# Side-chain substitutions in a minibinder for a Novosphingobium DUF2059 protein

A helical protein surface that mixes hydrocarbon side chains with polar and charged ones poses a problem of matching. A binder has to cover nonpolar patches while leaving each polar group either a partner or access to water. The DUF2059 domain-containing protein from Novosphingobium presented such a surface to a 74-residue minibinder with two helices. All structures and binding effects described here were computed, and none was measured experimentally.

Target sequence: MQRTPGLLDTIVNAVSMKLDQVLTALIPSLESNAAASYAAKMSPAELQAAITFYSGPVGRKLVTATPSVVMGDDVRKILSSAELAEFAAFSQSSAGQKMGALRPQQTNDMRMAVNHALEAAEPQIDAAAKSAGQAYIRAHQPKNH

Starting binder sequence: MSLKETLKELFKKIKDLLYELFEKLEKSDDEEDIKKIKREFVELISDLVAEFFSVLFDPRGIMEGGDEDKKPKK

A model of the two together, with the target as the first chain:
Amino acid sequence: MQRTPGLLDTIVNAVSMKLDQVLTALIPSLESNAAASYAAKMSPAELQAAITFYSGPVGRKLVTATPSVVMGDDVRKILSSAELAEFAAFSQSSAGQKMGALRPQQTNDMRMAVNHALEAAEPQIDAAAKSAGQAYIRAHQPKNH
Amino acid sequence: MSLKETLKELFKKIKDLLYELFEKLEKSDDEEDIKKIKREFVELISDLVAEFFSVLFDPRGIMEGGDEDKKPKK
Repeated sequence: MQRTPGLLDTIVNAVSMKLDQVLTALIPSLESNAAASYAAKMSPAELQAAITFYSGPVGRKLVTATPSVVMGDDVRKILSSAELAEFAAFSQSSAGQKMGALRPQQTNDMRMAVNHALEAAEPQIDAAAKSAGQAYIRAHQPKNH
Repeated sequence: MSLKETLKELFKKIKDLLYELFEKLEKSDDEEDIKKIKREFVELISDLVAEFFSVLFDPRGIMEGGDEDKKPKK
């Protein structure tokens, strides 16, 4: 069924666009929920220390490296020894320790939110795939049959 | 790199996973197997996105060998 290269690409593109829309729409709530968790447990000084670290060059480099690290790359290959020491110092600070303690709950909450949103969007994703595939087939049907 | 640019890389990975999904669906004729494949994909994307934001919000686990952050990629 999906062995025609143009058909598969068309369907994948339509589904990818819909997934991007669903996930992009979640981002503000994921950020807001994380911020609320930090604000509930961290002092203003600890929050400022976290903002300072992630606004600095090492923190920004970690944000940039996030896709690579999620794919299994070793962060030690991305950071110099001095950068690793700065990261370790932040991690051992009161702010870093509190963020680390919140991480398991935040990860679970994010996973549940994404799972719920994707399950709720399944009919629209299926419809997008079907609509794109049918439009491709109509546009590429043999005329003399 | 901005958060928007970083998310673009995540979306590229999701698109690669979509091609893999459709390869699995092509090999299946059974409605229950199709449902299982779709459910596993949703779980895979959910774990990937959650890990992405977990690393983004707290990279400390990377340094301490927080292996639970890497397990959801199964």

In each round, a script made one or more substitutions in the reference, meaning the best design so far, beginning with the starting binder. Substitutions always refer to the binder, and residues of its partner are identified as the target's.

## Round 1: K73N

Carrying K73N, the modelled complex appeared about as stable as the reference. Position 73 lay in the binder's C-terminal loop, where neither lysine nor asparagine made a steady contact with the target. The charge removed had no apparent partner to lose, and the reference was retained.

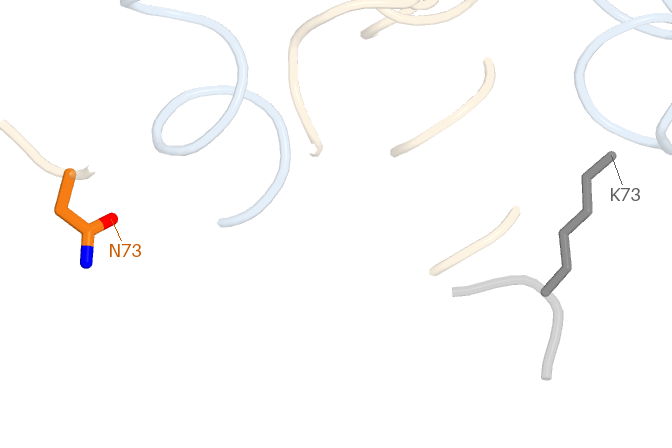
K73N is shown with no target residue near enough to draw; close-ups use gray for the old side chain, orange for the new and blue for the target. Here and below, any dashes link polar atoms that lie close in one sampled model; only those that persist from model to model count as bonds in the text.

## Round 2: L18F

In the model, L18F left the binder far worse at binding the target. The leucine, in helix 1, lay against target V12, V15, S16 and L19, and phenylalanine touched the same residues. Contacts shifted elsewhere, however, and binder V49 lost target L23. A rigid ring probably fitted this space poorly and disturbed the neighboring packing, so leucine stayed.

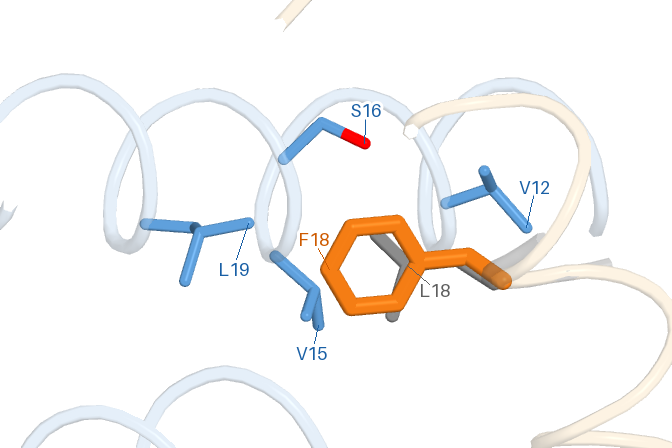
L18F is shown with target V12, V15, S16 and L19.

## Round 3: V42I

V42I produced essentially unaltered predicted binding. The valine, in helix 2, rested on target N115 and L118, and isoleucine extended that contact to E119. An extra carbon beside a charged residue presumably offered little hydrophobic benefit, and the substitution was not kept.

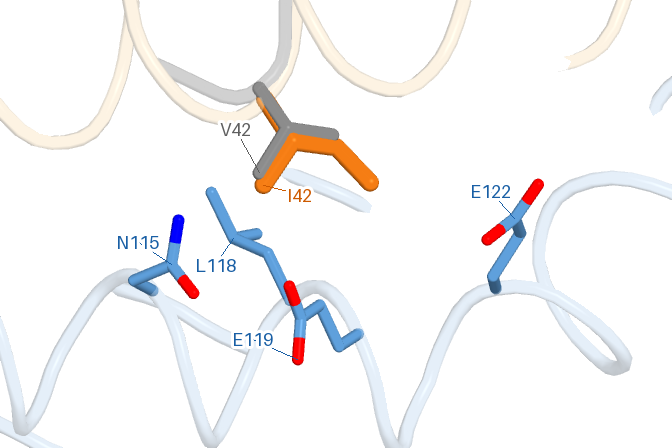
V42I is shown with target N115, L118, E119 and E122.

## Round 4: E26T/R60Q/M63S

When E26T/R60Q/M63S was applied, the association was predicted to weaken. In helix 1, threonine gave up the salt bridge from E26 to target R3. In helix 2, R60 had donated hydrogen bonds to the backbone of target S91 and G96, whereas glutamine only grazed Q92. Serine lost the packing of M63 against target L84 and F87. Any of these losses could have mattered, and the set was discarded.

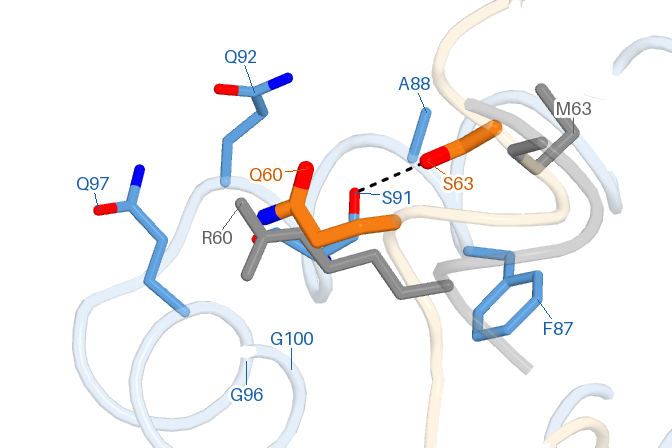
R60Q and M63S are shown with target residues including F87, S91, Q92 and G96.

## Round 5: F22Y

With F22Y, the computed complex seemed as stable as the reference. The helix 1 phenylalanine covered a nonpolar patch formed by target L8, I11, V12 and V15. Tyrosine held all of these but V12, suggesting that the ring did the work and the hydroxyl was merely tolerated. The reference was unchanged.

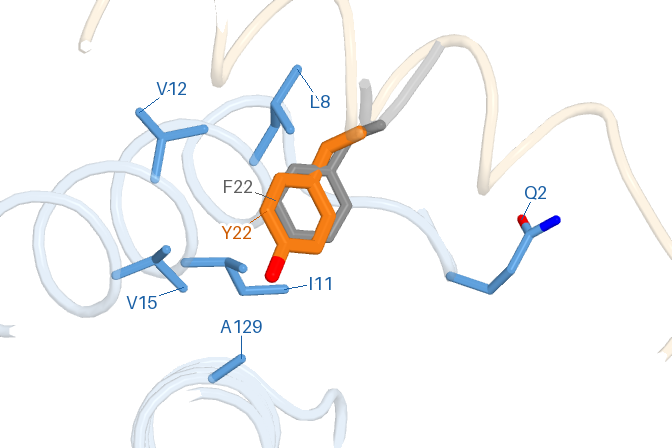
F22Y is shown with target residues including L8, I11, V12 and V15.

## Round 6: S46G/L56D/R60W

S46G/L56D/R60W appeared to make the modelled binder worse at holding the target. All three sites were in helix 2. Glycine, a poor helix former, lost the hydrogen bond from S46 to the backbone of target N115. Aspartate abandoned the contact of L56 with target V63, and tryptophan replaced the hydrogen bonds of R60 with packing on target A88. The binder also shifted, leaving the individual effects unresolved, and none was adopted.

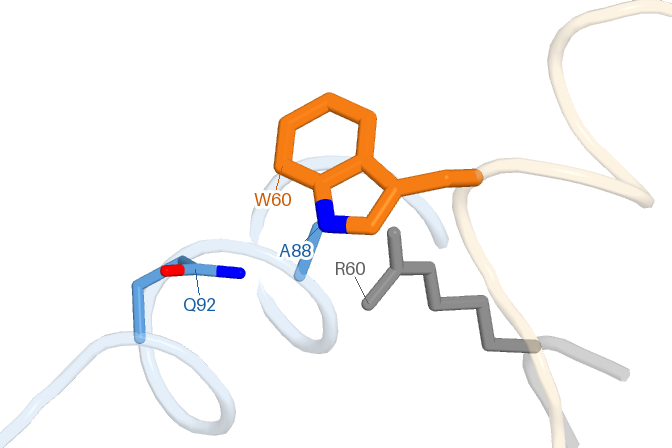
R60W is shown with target A88 and Q92.

## Round 7: T6N/F22D/F57A

The predicted result of T6N/F22D/F57A was much weaker binding. In helix 1, residue 6 traded contact with target P67 for a hydrogen bond to the backbone of target V63. Aspartate at 22 formed a salt bridge with target R3 but kept only L8 of the nonpolar patch. In helix 2, alanine lost the packing of F57 on target E31, A34, Y38 and M110. The new polar bonds probably could not repay the removal of two aromatic rings, and the set was dropped.

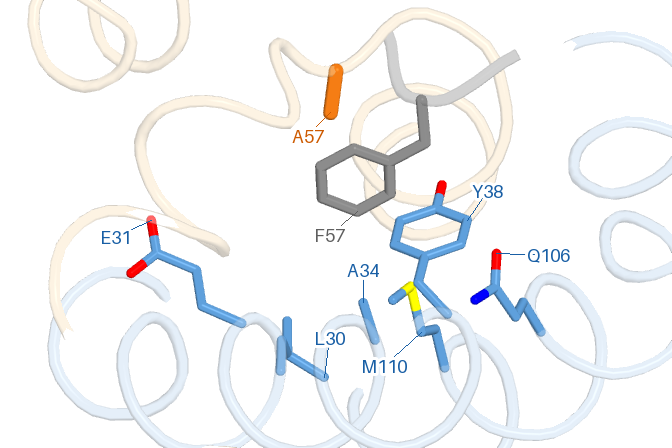
F57A is shown with target residues including E31, A34, Y38 and M110.

## Round 8: V42R

On introducing V42R, the computed association persisted at about the same strength. Arginine kept the valine's contact with target L118, left N115, reached E119 and formed a salt bridge with E122. Exposed ion pairs often gain little because water already solvates both partners well, which may have applied here. Valine remained.

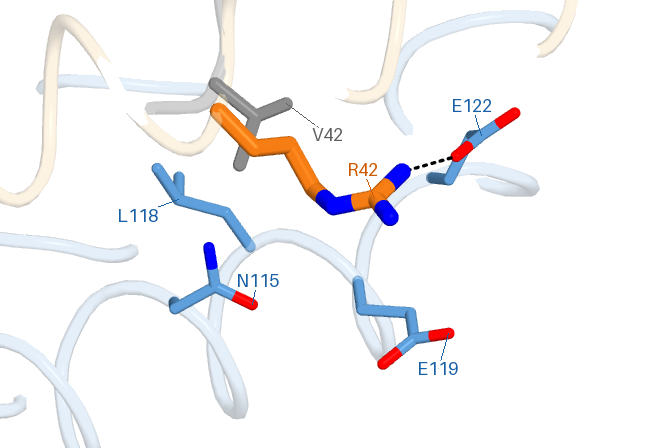
V42R is shown with target N115, L118, E119 and E122.

## Round 9: Y19T

Carrying Y19T, the complex was predicted to be far less stable than the reference. The helix 1 tyrosine had lain across target L8 and V12 and hydrogen bonded to D9. Threonine reached only L8, and neighboring binder F22 also lost target V12. Although threonine has a hydroxyl, it was apparently too short to replace either the ring or the bond. Tyrosine stayed.

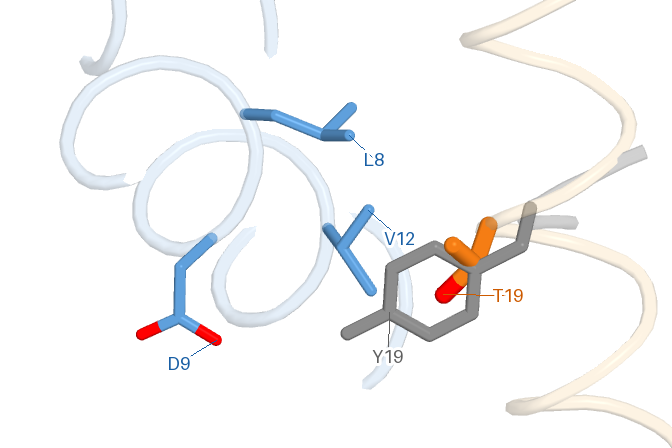
Y19T is shown with target L8, D9 and V12.

## Round 10: F22L

In the model, F22L made the binder worse at binding the target. Leucine still met target L8, I11 and V12 but no longer reached V15. Since tyrosine had been tolerated, this patch seemed to prefer a broad aromatic face over a smaller hydrocarbon group. Phenylalanine was retained.

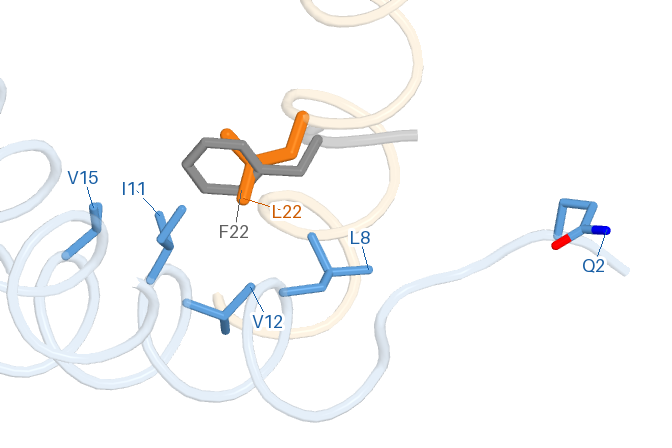
F22L is shown with target residues including L8, I11, V12 and V15.

## Round 11: D58I

D58I produced tighter predicted binding and became the reference. The aspartate, in helix 2, had contacted target M99 and R103 and hydrogen bonded to the backbone of G100. Isoleucine instead nestled against target Y54 and M99, which plausibly suited a hydrocarbon better than a carboxylate.

The binder also settled into a different position. Its F57 gained target I27, its P59 gained V63 and its R60 now paired with E31, while binder S54 lost a hydrogen bond to target T107. The benefit may therefore have come partly from this rearrangement.

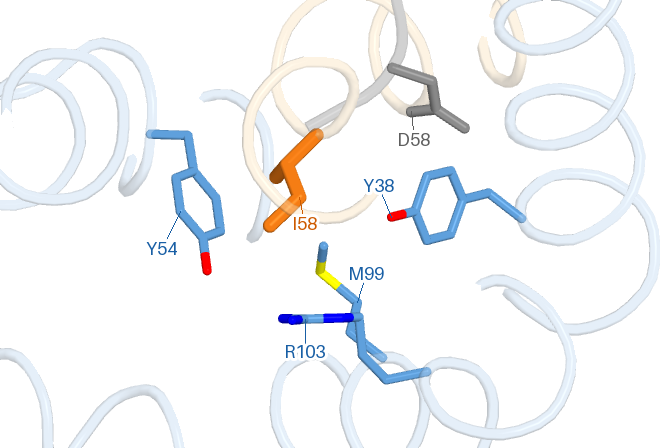
D58I is shown with target Y38, Y54, M99 and R103.

## Round 12: F22Y

When F22Y was applied to the new reference, predicted binding held steady. Both rings lay on target L8, I11 and V12 in this arrangement. As in round 5, the hydroxyl brought no evident benefit or penalty, and it was not carried forward.

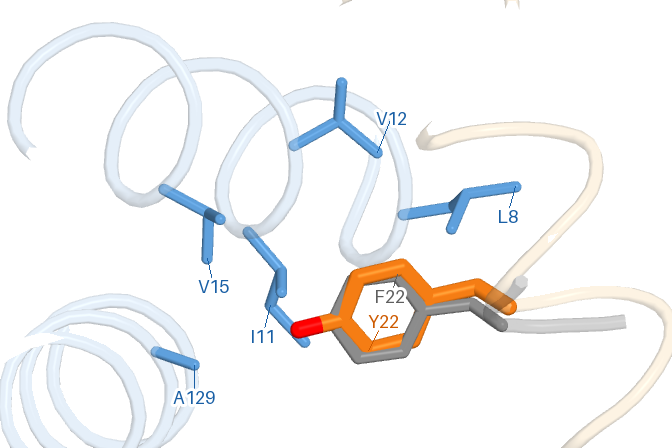
F22Y is shown with target L8, I11, V12, V15 and A129.

## Round 13: G65A

With G65A, the modelled complex appeared as stable as the reference. The helix 2 glycine had only brushed target A35, A39 and L47, whereas alanine packed against these and Y38. The added contacts did not explain the neutral result, though a single methyl group buries little surface. Glycine remained.

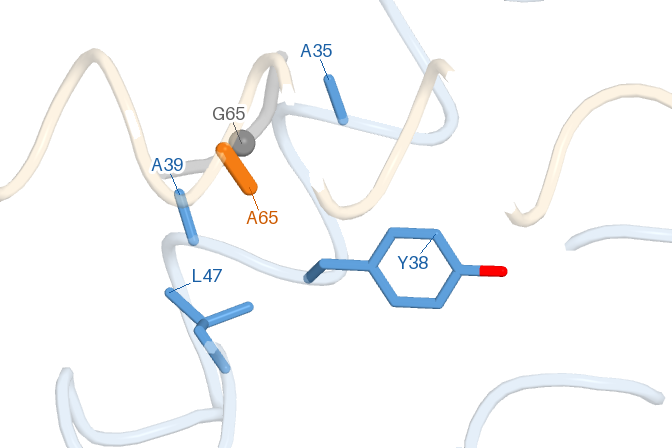
G65A is shown with target A35, Y38, A39 and L47.

## Round 14: Y19F/F41W/L56G

Y19F/F41W/L56G left the binder much worse at binding in the model. Phenylalanine at 19 preserved the packing on target L8 and V12 but could not hydrogen bond to D9. In helix 2, tryptophan at 41 only skimmed target L19, as phenylalanine had, and glycine at 56 lost a marginal contact with target V63. The binder shifted as well. The missing hydroxyl, the larger ring or a more flexible helix could each have contributed, and all three substitutions were discarded.

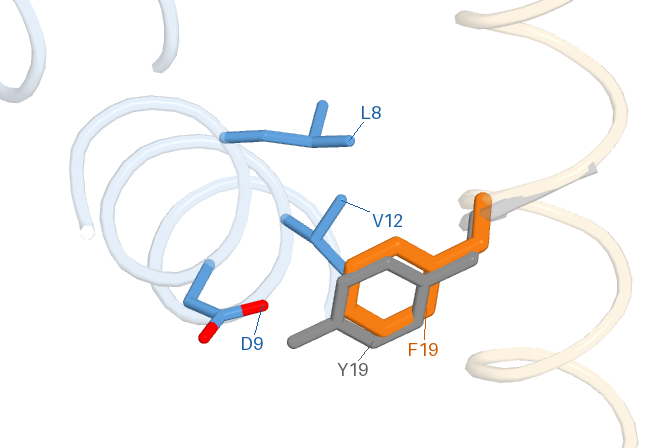
Y19F is shown with target L8, D9 and V12.

## Round 15: V55S/F57Q/I58F

V55S/F57Q/I58F gave weaker computed binding. Along helix 2, serine exchanged the packing of V55 on target V63 and T66 for a hydrogen bond to R103. Glutamine gave up the contacts of F57 with target I27, L30, E31 and M110, while phenylalanine at 58 still met target Y54 and M99. The binder moved, and lost nonpolar packing was a plausible cause, although no substitution was isolated. The reference stood.

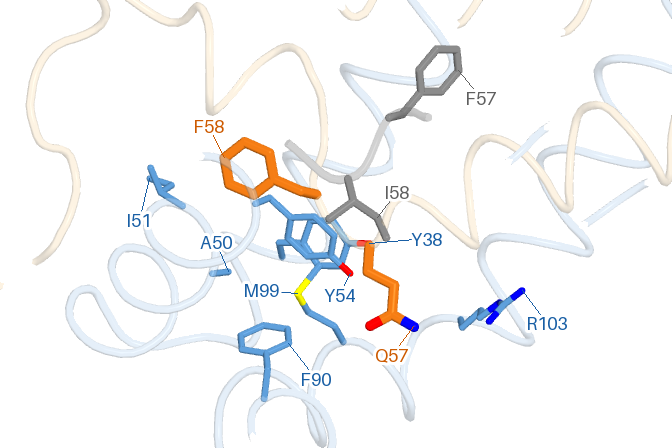
I58F and F57Q are shown with target residues including Y38, Y54, M99 and R103.

## Round 16: K15I

Once K15I was introduced, the association was expected to weaken. The helix 1 lysine had rested against target V12 and hydrogen bonded to N13. Isoleucine made only glancing contact with V12 and target S16, and farther away binder I58 and I62 lost target Y54. The position seemed to need reach and a polar tip more than hydrophobicity, so lysine stayed.

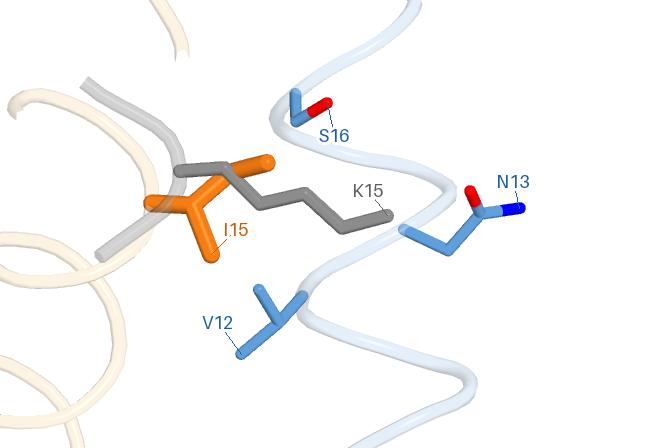
K15I is shown with target V12, N13 and S16.

## Round 17: F53D

Carrying F53D, the modelled complex appeared far less stable than the reference. The helix 2 phenylalanine had covered target I27 and L30. Aspartate left them, forming a salt bridge with target R103 and a hydrogen bond to T107. The binder shifted, and its V49 lost target L23. The polar gains apparently could not compensate for uncovering a nonpolar patch, and the substitution was rejected.

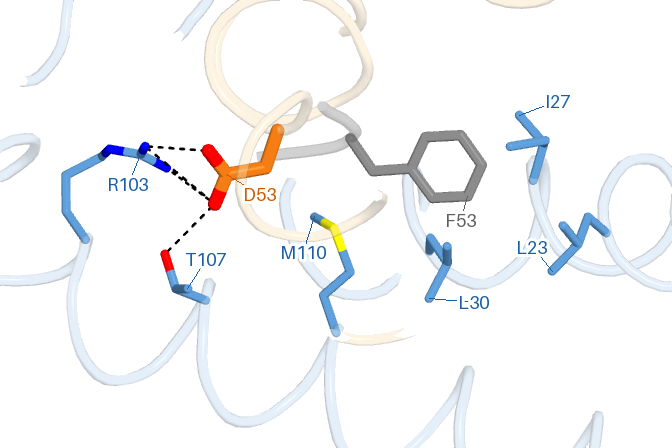
F53D is shown with target residues including I27, L30, R103 and T107.

## Round 18: R60V

In the model, R60V left the binder no better or worse at binding. Valine kept the arginine's packing on target E31 but lost the salt bridge, which suggested that this ion pair contributed little. The reference kept its arginine.

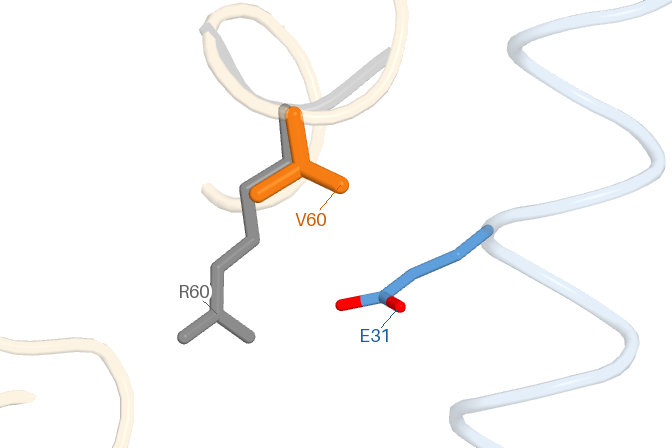
R60V is shown with target E31.

## Round 19: T6N/F57L/K70Y

T6N/F57L/K70Y produced tighter predicted binding and became the reference. Asparagine at 6 only grazed target V63, T64 and P67, where threonine had packed on P67. Leucine at 57 kept just target L30 from the phenylalanine's broader footprint. In the C-terminal loop, K70 had lacked a steady partner, but tyrosine lay on target A35 and A39 and hydrogen bonded to the backbone of A36. Small alanines leave room for a ring to approach a helix closely, making K70Y a plausible contributor, but it was never tested alone.

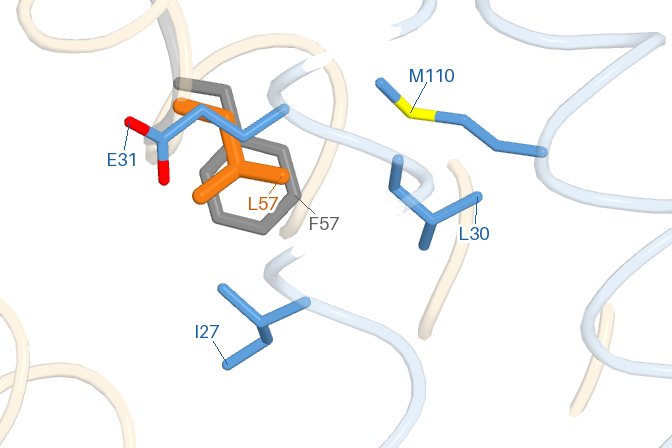
F57L is shown with target I27, L30, E31 and M110.

## The resulting design

The best design combined D58I with T6N/F57L/K70Y. It was predicted to bind far better than the starting binder, and its interface was modelled with confidence.

Final binder sequence: MSLKENLKELFKKIKDLLYELFEKLEKSDDEEDIKKIKREFVELISDLVAEFFSVLLIPRGIMEGGDEDYKPKK

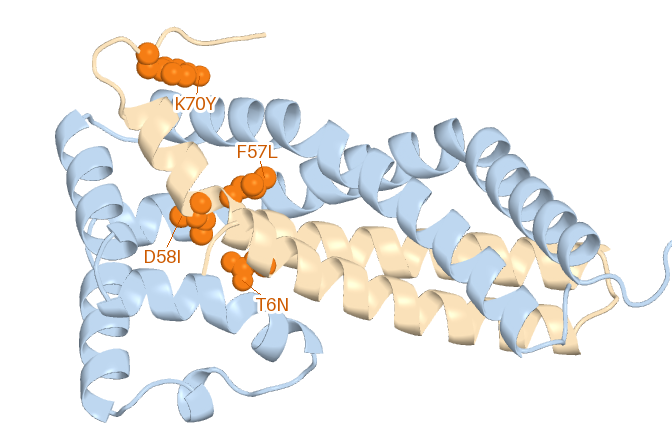
The final complex is shown with the target in pale blue, the binder in pale orange and side chains that differ from the start as orange spheres.

## What the predictions favor at this site

On binder helix 1, the predictions favored leucine at 18, tyrosine at 19 and an aromatic ring at 22, together covering the target surface from L8 to L19. Polar groups accompanied this packing, with binder Y19 bonding to target D9 and binder K15 to target N13.

On helix 2, they favored phenylalanine at 53 against target I27 and L30, and isoleucine over aspartate at 58 near target Y54. Leucine at 57 and tyrosine at loop position 70 were supported only as part of a combination with T6N. Positions 42, 65 and 73 tolerated the substitutions tried, as did position 60 when changed alone to valine.

The changes to avoid, according to the models, were enlarging residue 18 to a ring, shrinking residue 19 or 22, replacing K15 with a short hydrocarbon, and putting a carboxylate at 53. Well-fitted nonpolar packing generally fared better than new salt bridges.